Biochemist: The target is a YcfA-like protein: MPKLPRLTAKEAEKLLFDADFILLRTQGSHRIYLKNEIRVVVPFHSGKIRHPKITKQVIKAIEETNQ

The starting nanobody, numbered sequentially, is: QVQLVESGGGLVQAGGSLRLSCAASGRSISEYYFGWFRQAPGKEREIVGAIAEGGDYTYYADSVRGRVTISRDYAQNTVYLQMNSLKPEDTAVYYCAAVDPGSSFRIDRDGDYDYWGQGTQVTVSS

Folding the sequences together gives this model.
């Protein structure tokens, strides 16, 4: 079973920018990205993103932009 | 938990205007991202528009763009949907919905919103 990549917050941001998301705003330690109707929240801390659900949400959001 | 109650629906002639209200209780409207949805008979529920928790971003569906405005009243803890230039195709039950702005979601996906009102009927006669 393939594993989801472990991403840092900066790596997630790069993937989002490469998919034409924009940084909408920063709220505390969280950055909020938007493309069309798809809103993604990434917590910015050092190291890998701690909750795998957040990495899954980033990847899912990018995949949904191709629909 | 936040409770949402819509009001302001009714019968209006085409070309008219109507303001819907979404009164929140239990929590401040500043804690949530709000969406207005509508469902016409025999159709899927669809986004009308949305407003960010800080009021600094709004979204409107193409079918209503330029004819609707969403606003907040923090003193009354209420979100409004102002609708102008109403058309018979705007006839629907209108719903107010809320979601935690700390999560990721699609603005236009009703299944991503956690809290819902019971709806208010808007009927636009020709």
């Amino acid at each position: 079973m393939p594993k989801l990549p472990r991403l840092t917050a900066k790596e997630a941001e790069k993937l989002l920018f490469d998919a034409d998301f924009i940084l909408l705003r920063t709220q505390g330690s969280h950055r909020i990205y938007l493309k069309n109707e798809i809103r993604v929240v990434v917590p910015f801390h050092s190291g890998k993103i701690r909750h795998p659900k957040i990495t899954k949400q980033v990847i899912k959001a990018i995949e949904e932009t191709n629909q | 938990q936040v409770q949402l109650v819509e009001s302001g629906g009714g019968l209006v002639q085409a070309g008219g205007s109507l303001r819907l209200s979404c009164a929140a209780s239990g929590r401040s409207i500043s804690e949530y991202y709000f969406g207005w949805f509508r469902q016409a008979p025999g159709k899927e529920r669809e986004i009308v528009g949305a407003i960010a928790e800080g009021g600094d971003y709004t979204y409107y569906a193409d079918s209503v763009r330029g004819r609707v405005t969403i606003s907040r009243d923090y003193a009354q803890n209420t979100v409004y949907l102002q609708m102008n230039s109403l058309k018979p195709e705007d006839t629907a039950v209108y719903y107010c919905a809320a979601v935690d702005p700390g999560s990721s979601f699609r603005i236009d996906r009703d299944g991503d919103y956690d809290y819902w009102g019971q709806g208010t009927q808007v009927t636009v006669s020709s």

Structural biologist: Every structure and binding effect here is computed rather than measured.

Biochemist: What do S104→G and F105→G do in the nanobody's CDR3?

Structural biologist: S104 hydrogen-bonds to the backbone of target V41 and rests against target Q57. F105 lies against target R39, and their backbones pair. The variant is predicted to bind more weakly, with no reliable pose. Glycines probably remove packing and loosen the loop, so the starting design remains our template.

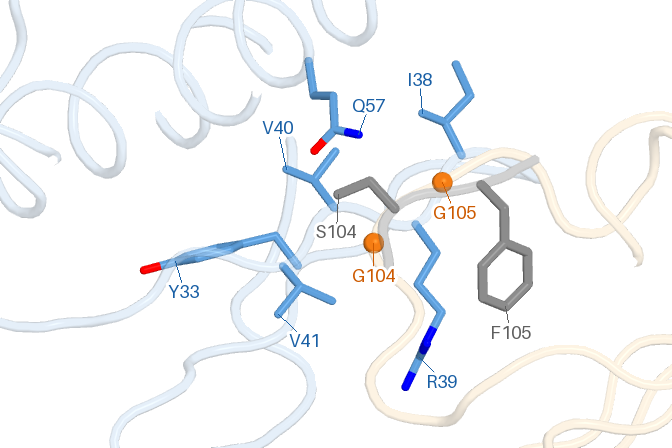
S104→G and F105→G overlaid on the template's pose near target R39, V41 and Q57, with old side chains gray, new ones orange and target residues blue. Dashes in these pictures mark polar contacts in a single prediction; the discussion ignores those that don't recur across predictions.

Biochemist: What about Y33→Q in CDR1, with P101→Q, I107→S and R109→Y in CDR3?

Structural biologist: Y33 leans on target R39, to which P101 makes a backbone hydrogen bond. I107 packs and pairs backbones with target E37, while R109 forms a salt bridge to target E64 near the like-charged K60. This round is inferior by the score and cannot be placed with confidence. Lost packing or lost charge pairing could be responsible.

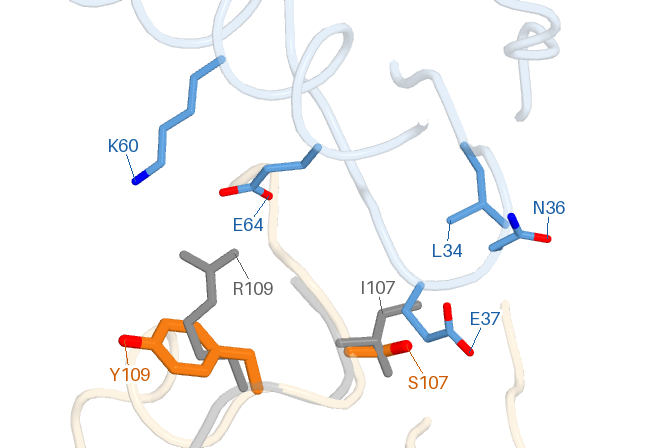
R109→Y and I107→S overlaid on the template's pose near target E37, K60 and E64.

Biochemist: And A52→S with Y57→F in CDR2?

Structural biologist: A52 only grazes target R25, and Y57 sits against target L34. Predicted binding is essentially unchanged, so the template stays. S52 makes no lasting contact, while F57 still meets L34, suggesting that the ring matters there and the hydroxyl is dispensable.

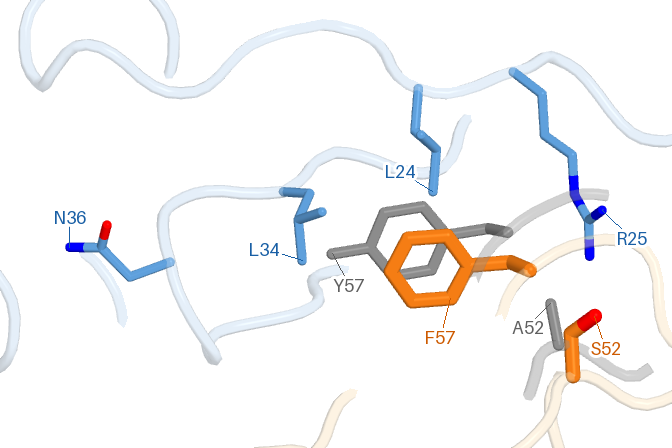
Y57→F and A52→S with target L24, R25 and L34.

Biochemist: Suppose Y57→F comes with Y33→F, P101→K and G102→F?

Structural biologist: In the template, Y57 touches target L34, Y33 and P101 engage target R39, and G102 just brushes target V41. This combination is predicted to bind far more tightly and becomes the template. F33 and K101 preserve the R39 contacts, F57 adds target L24, and F102 spreads over target Q27, H30 and V41. Burying that surface under a ring is a plausible source of the gain, though no substitution is isolated.

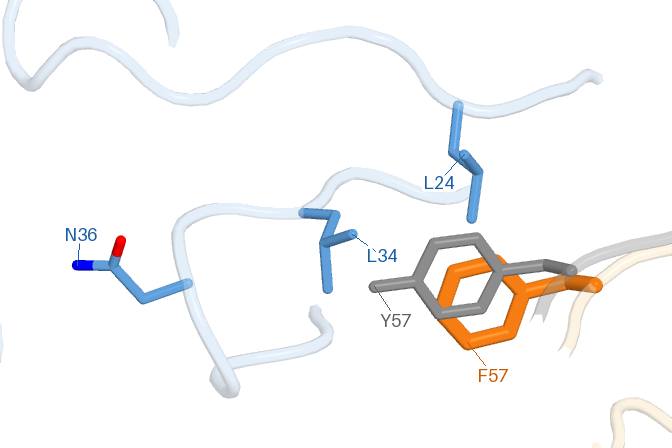
Y57→F with target L24, L34 and N36.

Biochemist: How do E53→I in CDR2 and K101→E fare?

Structural biologist: E53 forms salt bridges with target R25 and R39, and K101 hydrogen-bonds to R39 through its backbone. By the score, the pair is far inferior. I53 loses steady contact, although E101 keeps the backbone bond and bridges both arginines itself. Apparently an acid at 101 cannot stand in for the one at 53, or carries its own cost.

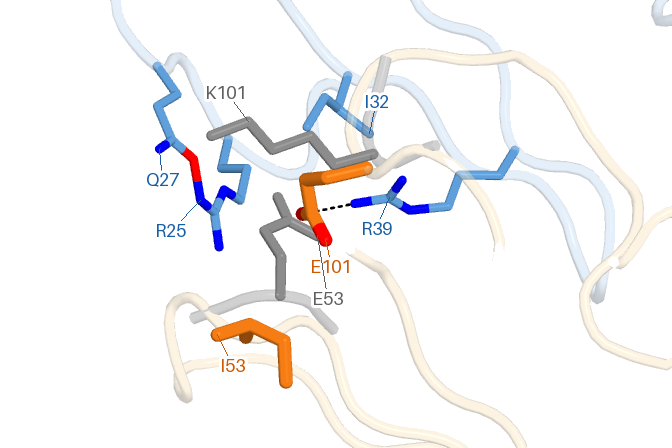
K101→E and E53→I with target R25, Q27 and R39.

Biochemist: What happens with F34→M, K101→A, F102→Y and S103→A?

Structural biologist: The nanobody's F34, in CDR1, has no stable target contact. K101 has its backbone bond to target R39, F102 covers target Q27, H30 and V41, and S103 skims R39 and V41. Weaker binding is predicted. M34 stays out of contact, A101 keeps the bond and A103 hardly reaches V41, but Y102 retains only H30. That shrunken patch may explain the decline.

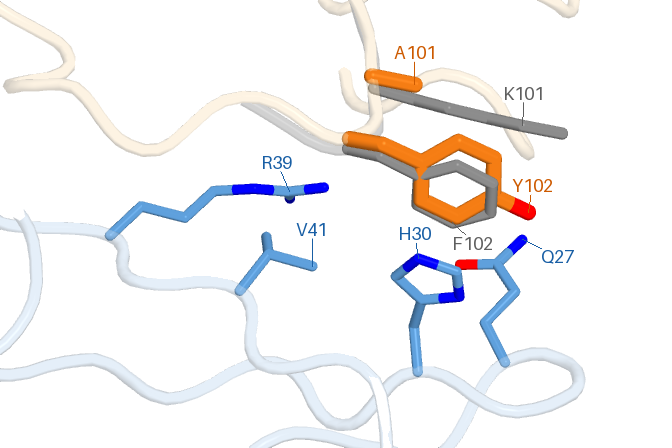
F102→Y and K101→A with target Q27, H30, R39 and V41.

Biochemist: What of S104→T and D110→W in CDR3?

Structural biologist: S104 bonds to the backbone of target V41 and touches target Q57, whereas D110 has no steady partner. The result is superior by the score, and both are carried forward. T104 keeps serine's contacts and adds target V40, probably through its extra methyl group. W110 makes no lasting contact, though an indirect contribution is possible. Elsewhere, K101 gains target Q27, F57 loses target L24, and the nanobody's Y59 loses its hydrogen bond to target E37.

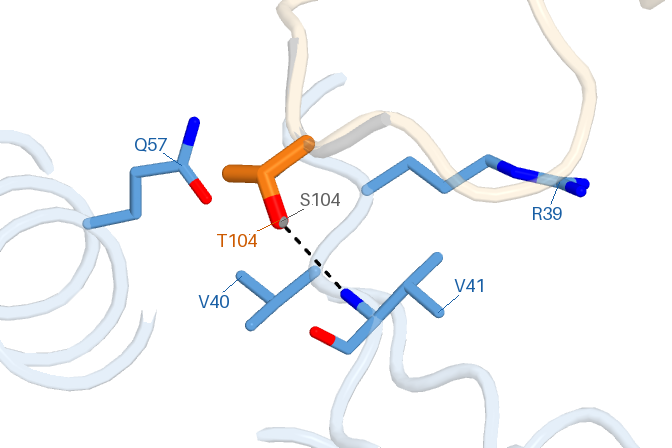
S104→T with target V40, V41 and Q57.

Biochemist: How about G55→A in CDR2 with S103→M?

Structural biologist: G55 has no regular contact, and S103 lies at the fringe of target R39 and V41. The variant is predicted to bind more weakly. A55 finds no partner and M103 scarcely meets V41. Meanwhile, E53 gains target Q27, and F57 and Y59 recover the contacts they just lost, so the contacts don't explain this result.

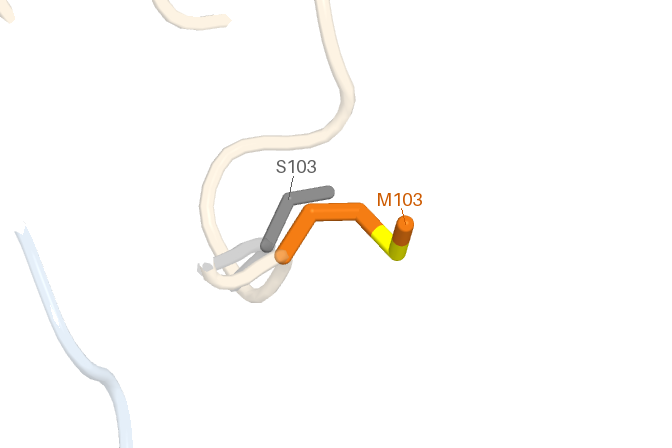
S103→M, with no target residue close enough to be drawn.

Biochemist: What comes of E53→Y, F105→W, D108→E and R109→K?

Structural biologist: E53 pairs with target R25 and R39, and F105 holds R39 by ring and backbone. D108, in CDR3, lies against target E37 despite their like charges, and R109 pairs with target E64. Predicted binding is much weaker, and no dependable pose emerges. Removing the acid at 53 is a likely cause, but the bulkier tryptophan or the other substitutions could contribute.

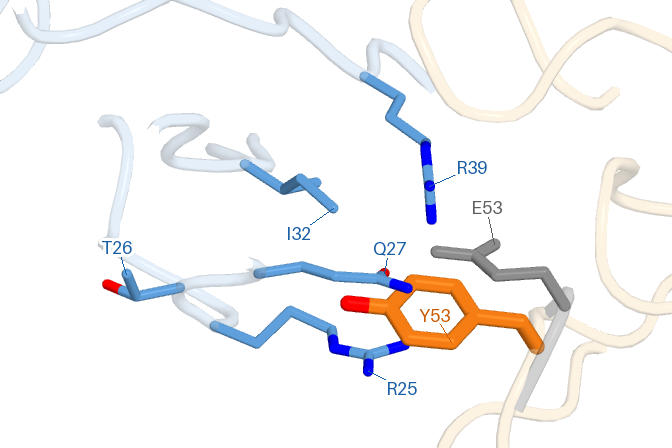
E53→Y overlaid on the template's pose near target R25, Q27 and R39.

Biochemist: And F33→Y, E53→I, F57→W and F105→G together?

Structural biologist: F33 and F105 both flank target R39, E53 bridges it and target R25, and F57 rests on target L34. This round proves far inferior by the score. Y33 keeps R39, and W57 reaches target L24 as well as L34. I53 merely touches target Q27, which K101 loses. G105 retains only its backbone pairing, and S103 gains a backbone bond to R39. Stripping both an acid and a ring from that arginine probably outweighs the additions.

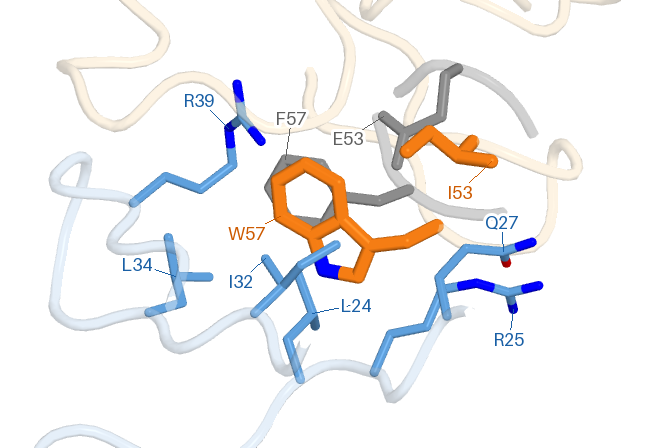
E53→I and F57→W with target L24, R25, Q27, L34 and R39.

Biochemist: What about G54→R in CDR2, with T104→G, F105→N and I107→P?

Structural biologist: G54 is barely in reach of target R25. T104 contacts target V40, V41 and Q57, while F105 and I107 pair backbones with target R39 and E37, respectively. The model predicts much weaker binding and gives no trustworthy pose. Proline lacks the amide hydrogen used in such pairing, and the other CDR3 substitutions remove hydrophobic bulk, so this stretch may lose its grip. That says little about arginine at 54.

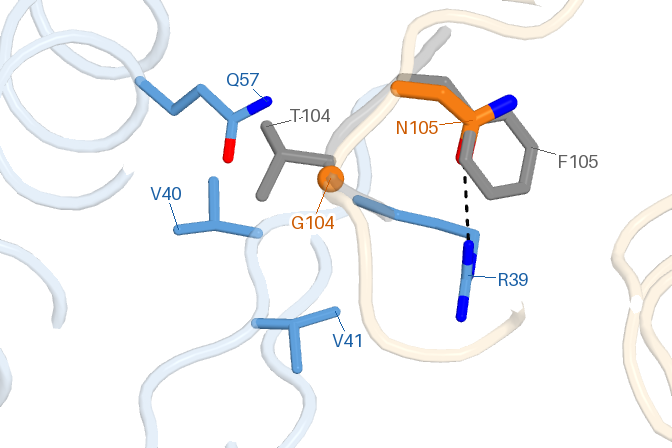
T104→G and F105→N with target R39, V40, V41 and Q57.

Biochemist: Where do F33→L and I107→F lead?

Structural biologist: F33 sits against target R39, and I107 engages target E37 by side chain and backbone. The pair is inferior by the score. L33 still meets R39, F107 keeps E37 while adding target L34 and R39, and S103 gains a backbone bond to R39. However, the nanobody's R106 loses its salt bridge to E37, and K101 loses target Q27. The larger residue may displace the loop, or leucine may suit arginine less than a flat ring does.

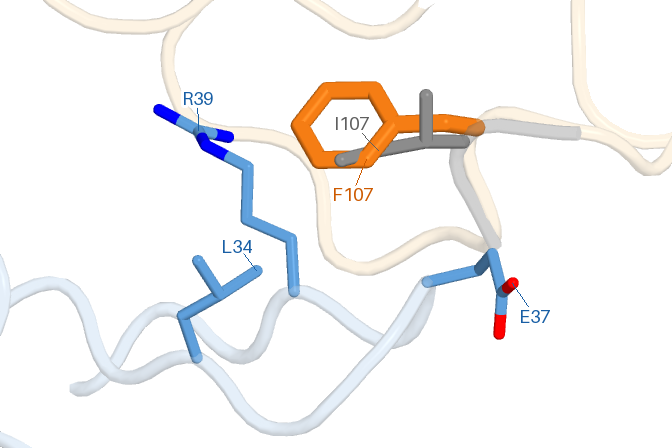
I107→F with target L34, E37 and R39.

Biochemist: What is the effect of S103→A and R109→T?

Structural biologist: S103 only brushes target R39 and V41, while R109 has its salt bridge to target E64. This design is expected to bind more weakly. A103 remains marginal, T109 has no steady contact, and R106 loses its bridge to target E37. Giving up those charge pairs is the likeliest explanation.

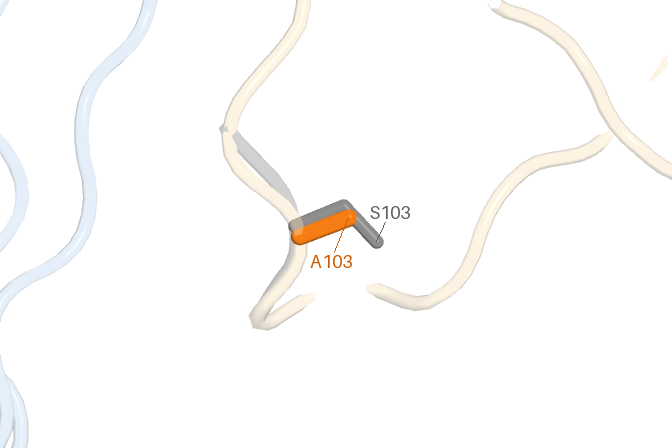
S103→A, with no target residue near enough to be shown.

Biochemist: And E31→D in CDR1 with G54→K?

Structural biologist: E31 has no lasting contact, and G54 grazes target R25. Tighter binding is predicted, making this the template. D31 stays out of contact, but K54 lies along target R25 and Q27. In CDR2, D56 and F57 also gain target L24, and Y59 regains its hydrogen bond to target E37, although K101 loses Q27. Lysine's long aliphatic stem may help seat CDR2 despite the nearby positive charge, though D31 could contribute too.

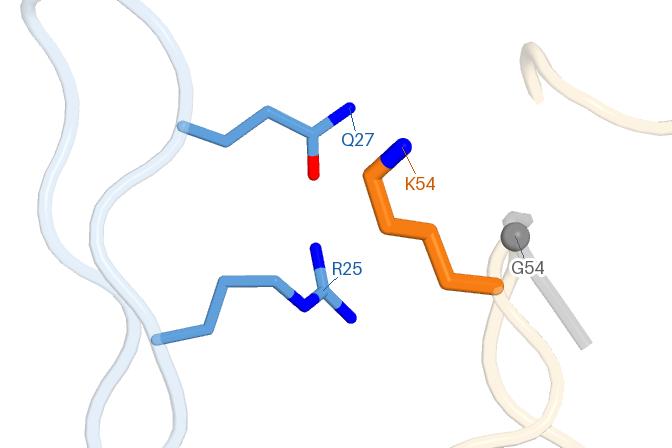
G54→K with target R25 and Q27.

Biochemist: What follows from K54→D and T104→S?

Structural biologist: K54 packs along target R25 and Q27, and T104 contacts target V40, V41 and Q57. The variant comes out inferior by the score. D54 forms a salt bridge with R25 but gives up the packing, S104 loses V40, and D56 loses target L24. The new charge pair seems not to repay the lost packing, though the substitutions cannot be separated.

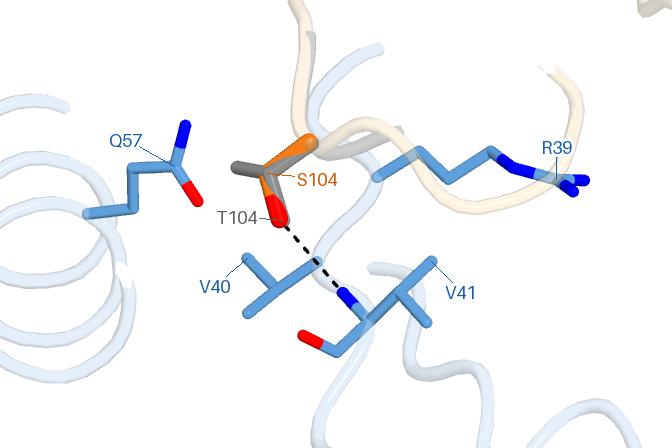
T104→S with target V40, V41 and Q57.

Biochemist: How do K54→T, D56→K, F57→I and F105→D perform?

Structural biologist: K54 touches target R25 and Q27, and D56 bridges R25. D56 and F57 both meet target L24, F57 also covers target L34, and F105 holds target R39. Binding is predicted to be far weaker, with the pose left uncertain. Reversing the charge at 56 probably repels R25, and losing the rings could compound that.

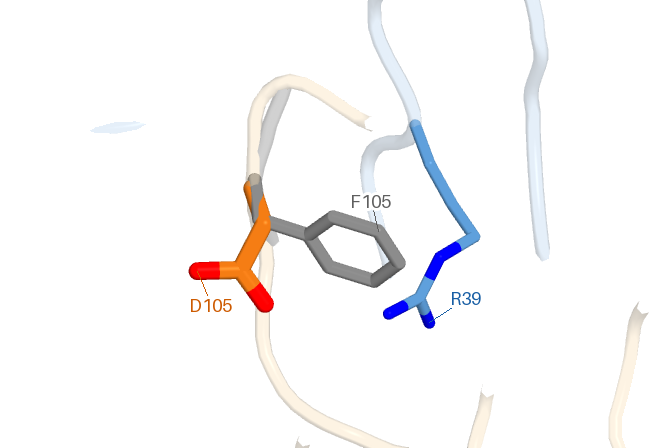
F105→D with target R39.

Biochemist: What about K101→A and F102→Y on their own?

Structural biologist: K101 makes its backbone bond to target R39, and F102 spans target Q27, H30 and V41. By the score, this round is inferior. A101 keeps the bond, Y102 keeps Q27 and H30 but loses V41, and D56 loses target L24. Both tyrosine variants lose V41, suggesting that the hydroxyl fits poorly, but both also lack the lysine.

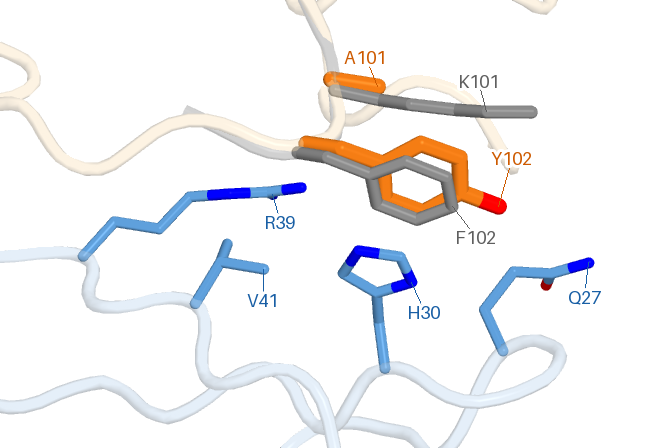
F102→Y and K101→A beside target Q27, H30, R39 and V41.

Biochemist: Which design is best overall?

Structural biologist: The template carrying E31→D, Y33→F, G54→K, Y57→F, P101→K, G102→F, S104→T and D110→W. It has a confidently modelled interface and is predicted to bind far more tightly than the start: QVQLVESGGGLVQAGGSLRLSCAASGRSISDYFFGWFRQAPGKEREIVGAIAEKGDFTYYADSVRGRVTISRDYAQNTVYLQMNSLKPEDTAVYYCAAVDKFSTFRIDRWGDYDYWGQGTQVTVSS

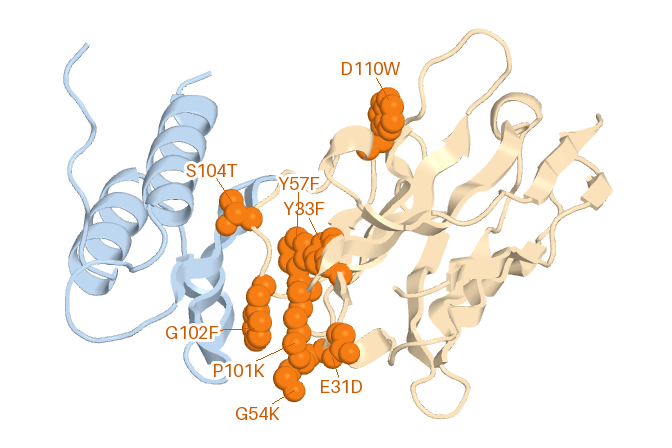
The final complex, with the target pale blue, the nanobody pale orange and side chains that differ from the start as orange spheres.

Biochemist: So what does this target want from a binder?

Structural biologist: The predictions favor a CDR3 whose backbone pairs with target E37 and R39 through I107 and F105, with rings at binder positions 33 and 105 against R39. They favor acids at 53 and 56 for target R25, with E53 also reaching R39, and arginines at 106 and 109 for target E37 and E64.

Around that core, the preferred packing comes from F102 over target Q27, H30 and V41, T104 against target V40 and Q57, F57 on target L24 and L34, and K54 along target R25 and Q27. Y59 adds a hydrogen bond to target E37.

The predictions argue against removing the acid at 53, reversing the charge at 56, putting tyrosine at 102, or placing glycine or proline in the stretch from 104 to 107. Since these substitutions all came in combinations, each preference is an inference, and an added contact or salt bridge does not by itself ensure tighter predicted binding.